Biochemist: The site on methylmalonyl-CoA epimerase mixes charged side chains, nonpolar patches and exposed backbone. How does an 83-residue minibinder cover the greasy parts without stranding the polar ones?

The target is MIGQLNHIAIAVPNLEEAASVYRNILGAKVTDPVALPEHGVTTVFVELPNTKIELLEALGDDSPIAGFIERNPKGGMHHICLEVGDIMEARDKLIAEGAHFAGSDEPKNGAHNKLVLFMHPKDFCGTLIELEQV

The starting binder is KKKKKRKKLKKKFRKIYRKLLKEFVEIAEEEGVSDEDIESFLTFADFNFSNFLNSEKLTSDKSGKEFLDWLIDKMLEALEEAQ

Backbone model:
């Protein structure tokens, strides 16, 4: 059911500073910031040959990562996104295995206009897993 | 007008939510729940609260209270599962 690692998301307290570390110290290619107010974040991507790292800064009072940053003021890994070929098939199998969802068990369009599901961290060693249909 | 009412409701329920999370953490620590399990639950709670606030579902004190009652039930489940 699982394909490629689409991205690793890292929540950061200051996006410009984090992007500078990846760009200038690690020598990575980093995209320009993109504000996604409907998702409560501003993002950049650290582009790698085989995947990408998504750096996330809280945007607005309703941001899903505001609490995470408050508890982890230096930032940290927030979620991992894995690709699936058929998200409804993946959903149905996960339900049959007794897995729990972090939100709705119905796929919704994510930030990239692809269907996504988020899984409860308790089933994945404390890791918030995003599934994205390719 | 609807936008201003929702803004007031969001501020109110954000304040209650933060207080409720602090109480949950205190109880969980007293009951010996690991830091990892506490953070896992807080990640789950923040995700759901953000989705609730960004949806059209928060329309009144009643709908906010229903969300909080649901969250309290999940908190109790998390505490029970950690035992």
């Amino acid at each position: 059911m699982i394909g490629q690692l689409n991205h690793i998301a890292i929540a950061v307290p200051n996006l410009e500073e984090a992007a500078s570390v990846y760009r200038n110290i690690l020598g990575a290619k980093v995209t320009d910031p993109v504000a996604l107010p409907e998702h409560g974040v501003t993002t950049v991507f650290v582009e790698l040959p085989n995947t990408k790292i998504e750096l996330l800064e809280a945007l607005g009072d309703d941001s899903p990562i505001a609490g995470f940053i408050e508890r982890n003021p230096k930032g940290g890994m927030h979620h991992i996104c894995l690709e699936v070929g058929d998200i409804m098939e993946a959903r149905d199998k996960l339900i049959a295995e007794g897995a729990h969802f972090a939100g709705s068990d119905e796929p919704k369009n994510g930030a990239h206009n692809k269907l996504v599901l988020f899984m409860h961290p308790k089933d994945f060693c404390g890791t918030l897993i995003e599934l994205e249909q390719v | 007008k609807k936008k201003k009412k929702r803004k007031k409701l969001k501020k109110k329920f954000r304040k209650i939510y933060r207080k409720l999370l602090k109480e949950f953490v205190e109880i969980a620590e007293e009951e010996g729940v690991s830091d990892e399990d506490i953070e896992s639950f807080l990640t789950f709670a923040d995700f759901n609260f953000s989705n609730f606030l960004n949806s059209e579902k928060l329309t009144s004190d009643k709908s906010g209270k229903e969300f909080l009652d649901w969250l309290i039930d999940k908190m109790l489940e998390a505490l029970e599962e950690a035992q």

Structural biologist: Mostly with its second helix, while the first and third add salt bridges. All structures and outcomes here are computed, with each substitution's effect inferred from a model of the complex rather than measured.

Biochemist: What happens with V25R in the binder's first helix and F44Y, N48T and S50A in its second?

Structural biologist: The prediction is essentially unchanged, so the start remains the baseline. Y44 adds target P121 to its neighbors, T48 shifts a backbone hydrogen bond from target A102 to G103, and R25 grazes target R71. A50 gives up serine's hydrogen bond to the target's D62 backbone, and binder T43 loses its nonpolar contacts. These effects may cancel.

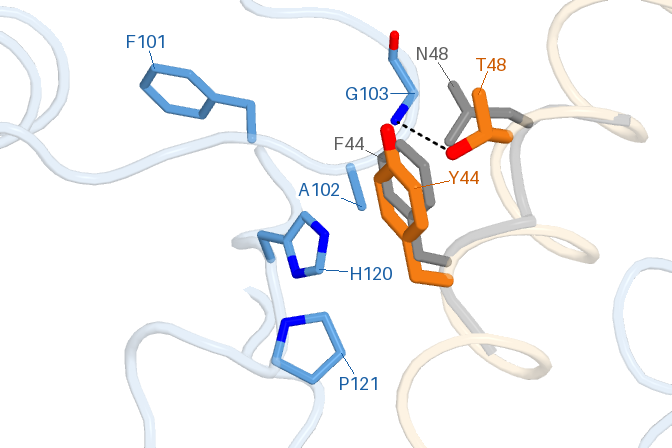
F44Y and N48T near target A102, G103, H120 and P121, with old side chains gray, new ones orange and target residues blue. Each close-up shows one of several predicted models, with close polar atoms joined by dashes; the text goes by what most predictions agree on, which may be fewer bonds.

Biochemist: And S50K alone?

Structural biologist: A predicted loss. Binder S50 sits against target P64 while bonding to the D62 backbone, and with lysine the model cannot place the binder reliably. The spot probably lacks room for a long side chain.

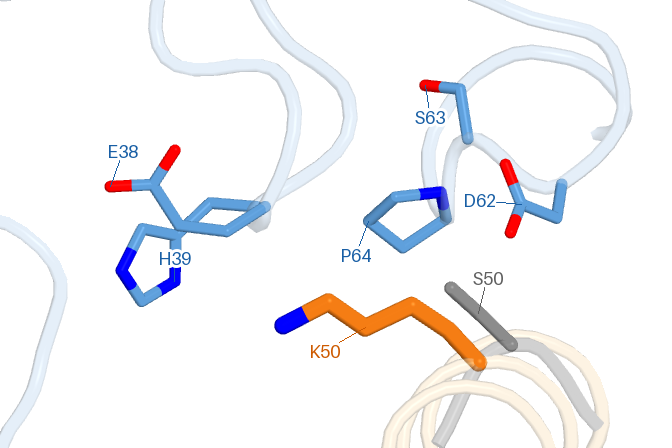
S50K beside target D62, S63 and P64.

Biochemist: What about L42E, N48M and S50L, all on the second helix?

Structural biologist: The predicted loss is large, with no dependable binding arrangement. In the baseline, L42 leans on target R71, while N48 and S50 bond to target backbone. Methionine and leucine side chains cannot replace those bonds, though the blame can't be assigned individually.

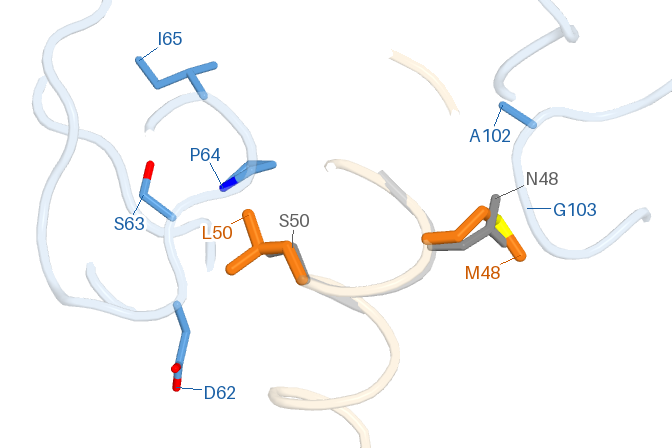
S50L and N48M laid onto the earlier design's pose, near target D62, P64, A102 and G103.

Biochemist: How do E36N and T43I fare, earlier in that helix?

Structural biologist: They bring a predicted gain and enter the baseline. I43 keeps threonine's contacts with target P121 and L128 and adds F68. N36 brushes target C125, where glutamate had no steady partner. Replacing a hydroxyl with hydrocarbon plausibly suits this nonpolar patch, but either substitution could contribute.

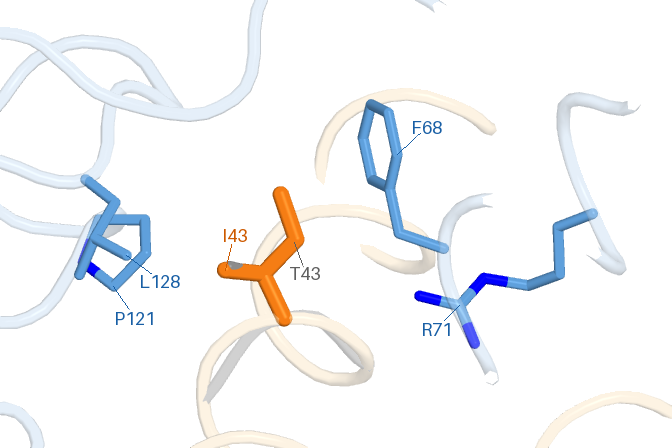
T43I among target F68, R71, P121 and L128.

Biochemist: Next, R18H in the first helix, with S40F and F44M?

Structural biologist: A large predicted loss. H18 drops arginine's salt bridge to target E70, and M44 keeps target A102 but loses H120. F40 presses against target P121 and G126, while binder I43 loses P121 and L128. The added bulk may displace the helix.

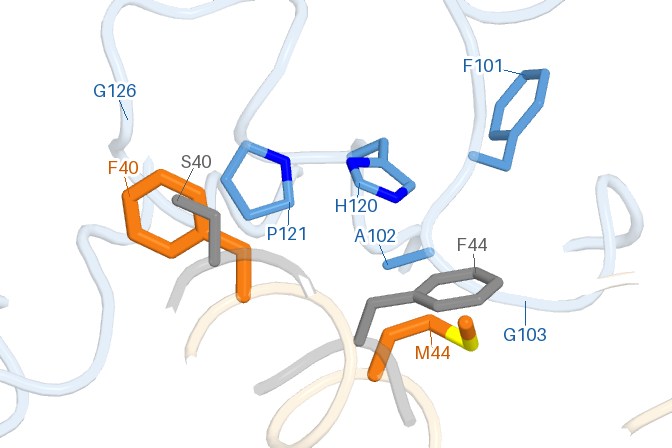
F44M and S40F near target A102, H120, P121 and G126.

Biochemist: What does F44Y do by itself?

Structural biologist: It gives a predicted gain and is carried forward. The ring still rests on target A102 and H120. Elsewhere, binder S40 bonds to the target's G126 backbone and binder E39 meets F68, although I43 loses P121. The helix may settle differently, since the ring's own contacts don't explain the gain. In the first variant, the accompanying substitutions or the different baseline may have masked it.

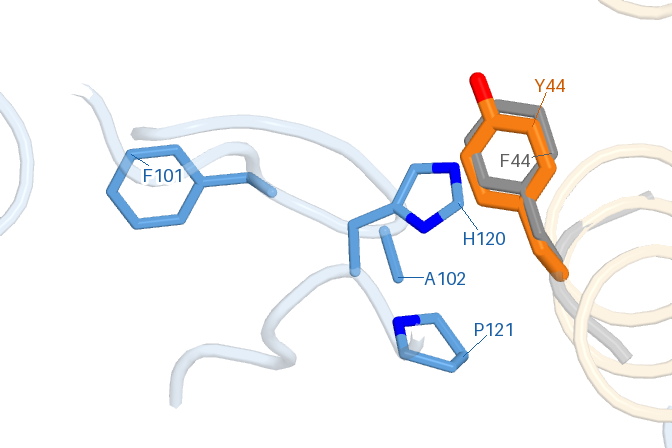
F44Y beside target F101, A102, H120 and P121.

Biochemist: Binder L53, late in the second helix, touches target D62. What about L53K?

Structural biologist: The result is a predicted loss. Lysine keeps the contact and adds a salt bridge to D62, so the contacts alone don't account for it. Binder K10 and R14 already pair with that aspartate in the starting design, and another positive charge may simply crowd them.

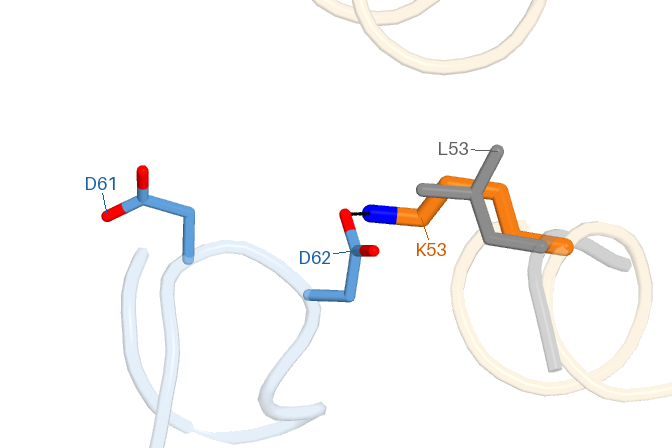
L53K near target D61 and D62.

Biochemist: And D46S, N48L and S50E, together with E81D in the third helix?

Structural biologist: That set produces a large predicted loss, and the binder's position becomes uncertain. It alters the residues that form salt bridges with target R71 and K122, D46 and E81 respectively, along with the backbone bonds from N48 and S50. E50 would also bring negative charge near target D62. Any of these could matter.

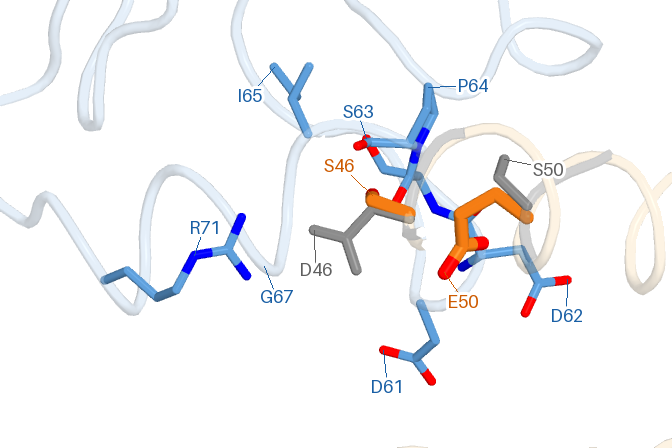
S50E and D46S laid onto the earlier design's pose, near target D62, P64 and R71.

Biochemist: What comes of I43E?

Structural biologist: A large predicted loss from a single substitution. Isoleucine nestles against target F68 and L128, whereas glutamate only skims F68, R71, H78 and P121. Neighboring binder E39 and S40 lose hydrogen bonds too. A carboxylate is costly to strip of water, and this patch apparently offers little in return.

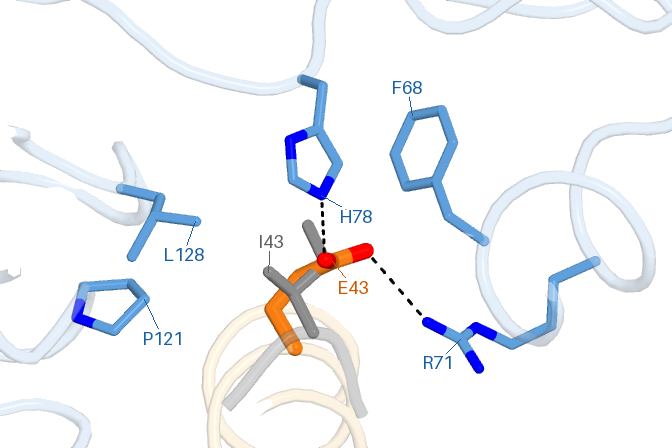
I43E among target F68, R71, H78, P121 and L128.

Biochemist: How about E29K in the first helix, plus S40G and F47I?

Structural biologist: Together they make a predicted gain and form the new baseline. I47 keeps target A102 and trades G103 and F118 for L128. G40 loses serine's bond to target G126, and binder E39 and N48 also lose hydrogen bonds, but N36 gains one to the target's C125 backbone. Position 29 has no steady contact either way. Smaller side chains may let the helix seat better, though none is tested alone.

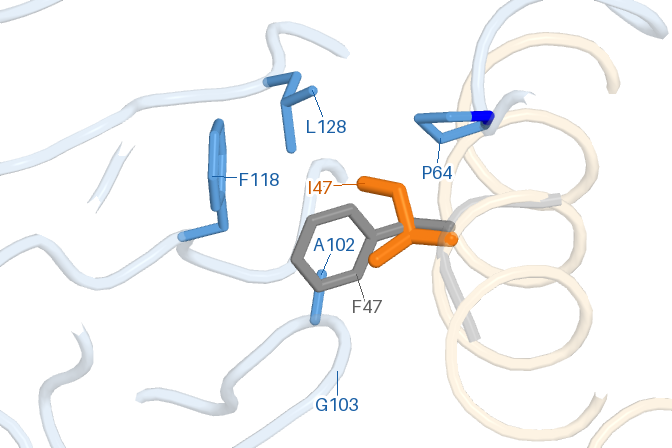
F47I near target A102, G103, F118 and L128.

Biochemist: What of K10L in the first helix, with N36Q, D46P and N48H?

Structural biologist: The model gives a large predicted loss and no trustworthy placement. K10L and D46P remove the charges that pair with target D62 and R71, and N36Q lengthens the side chain bonded to C125. Binder N48 was only a marginal contact by now. Proline may also disrupt the main binding helix.

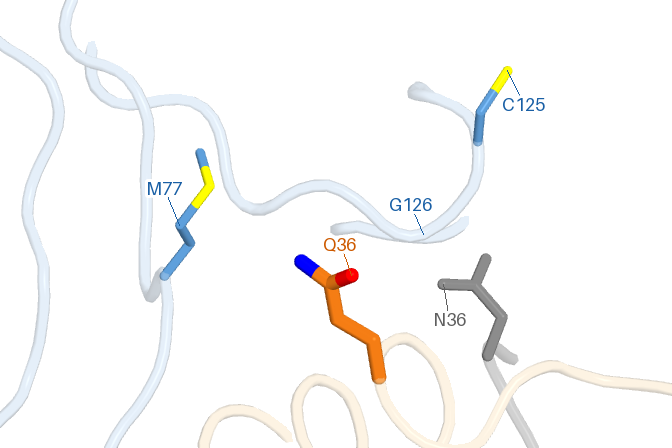
N36Q laid onto the earlier design's pose, near target M77, C125 and G126.

Biochemist: And K3E, near the binder's N-terminus?

Structural biologist: No appreciable predicted change, and the baseline keeps K3. Neither side chain holds a steady contact with the target, which probably explains why reversing the charge matters so little.

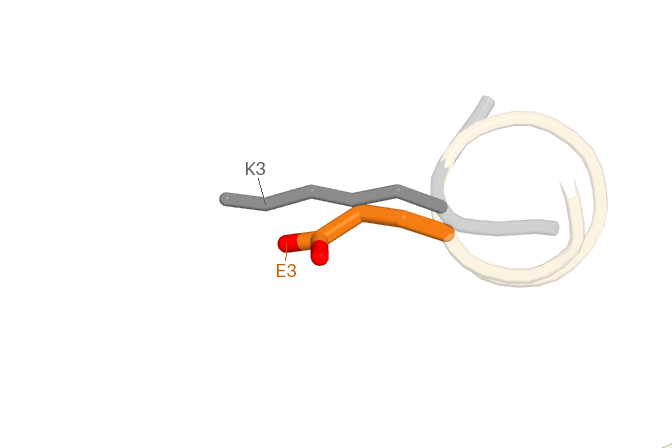
K3E, with no target residue close enough to be drawn.

Biochemist: What do I47V and S50G do?

Structural biologist: They lead to a predicted loss. Valine, one carbon shorter, retains target A102 but no longer reaches L128. Glycine surrenders both the D62 backbone bond and the contact with P64, and it favors helices less. Both trims plausibly cost something.

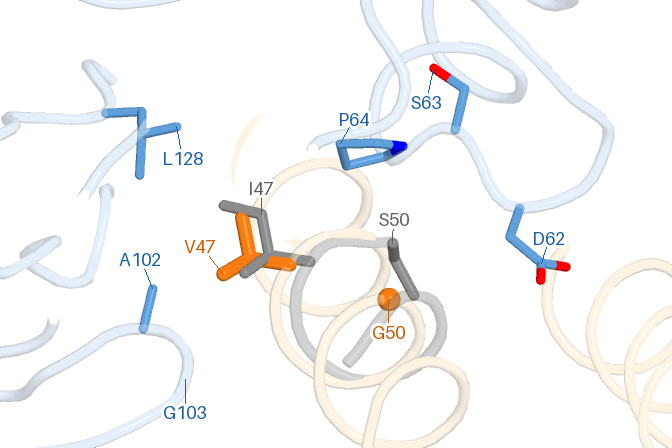
I47V and S50G near target D62, P64, A102 and L128.

Biochemist: And I47V combined with G40V, L53M and E81K?

Structural biologist: Here the predicted loss is large. V47 again misses target L128, and K81 puts a like charge near target K122, ending that salt bridge. M53 keeps its contact with D62. V40 meets target P121 and G126 while binder N36 loses its C125 bond, so bulk at 40 may lift this end of the helix.

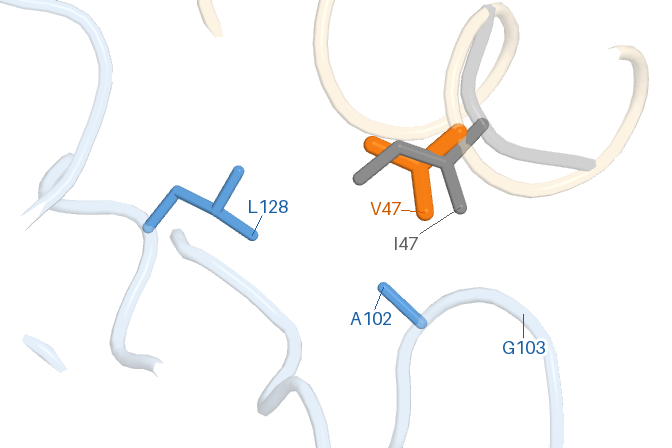
I47V near target A102, G103 and L128.

Biochemist: How do N36M, S50G and E81F turn out?

Structural biologist: As a large predicted loss. M36 and G50 lose the hydrogen bonds to the target's C125 and D62 backbone, keeping only glancing contact. F81 finds no steady partner in place of K122. Each removes a polar anchor, and the costs probably add up.

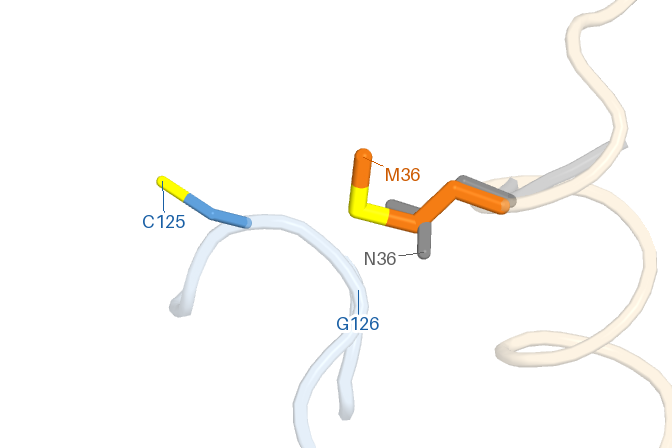
N36M beside target C125 and G126.

Biochemist: What about L21V and V25I in the first helix, N51M in the second and E80K in the third?

Structural biologist: A predicted gain, and all are kept. M51 lies against target G103 and S104, which asparagine only brushed. V21 and I25 just graze target R71, and position 80 stays out of steady contact. Elsewhere, binder R14 gains a salt bridge with target D61, E39 bonds to N72, and D46 bonds to the F68 backbone. Methionine's flexible chain may cover that loop better, but the credit belongs to the set.

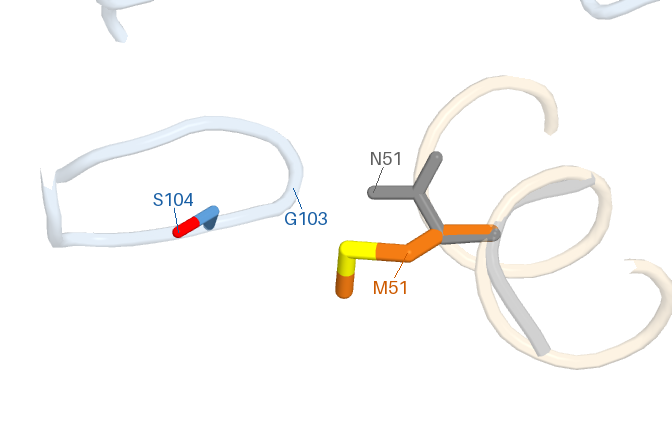
N51M beside target G103 and S104.

Biochemist: Which design comes out best overall?

Structural biologist: That last variant, a large predicted gain over the start, with a confidently modelled interface.

Its sequence is KKKKKRKKLKKKFRKIYRKLVKEFIEIAKEEGVSDNDIEGFLIYADINFSMFLNSEKLTSDKSGKEFLDWLIDKMLEALKEAQ

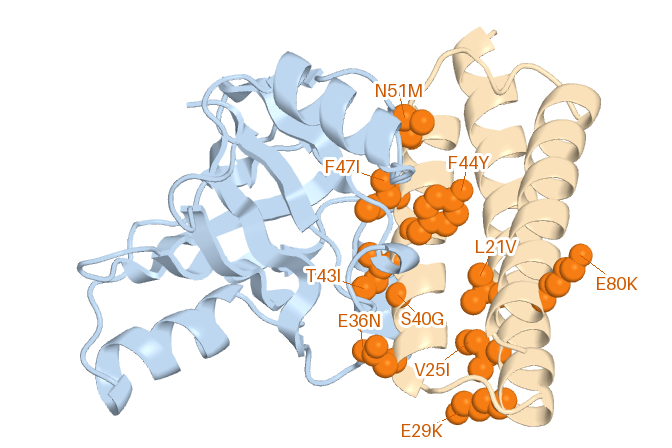
The final complex, with the target pale blue, the binder pale orange and side chains that differ from the start as orange spheres.

Biochemist: So what does this target want from a binder?

Structural biologist: The predictions favor a helix with a nonpolar center: binder I43 against target F68 and L128, I47 against A102 and L128, and Y44 against A102 and H120, with M51 over G103 and S104. Around it they favor short hydrogen-bonding side chains, N36 and S50, facing target backbone, and a small residue at 40. At the rim, binder K10 and R14 meet the target's D61 and D62 region, R18 pairs with E70, E39 and D46 with R71, and E81 with K122.

The clearest things to avoid, each tested alone, are glutamate at 43 and lysine at 50 or 53. Combined substitutions also argue, less directly, against bulk at 40 or 50, shortening I47, proline in the binding helix and removing the rim's salt bridges.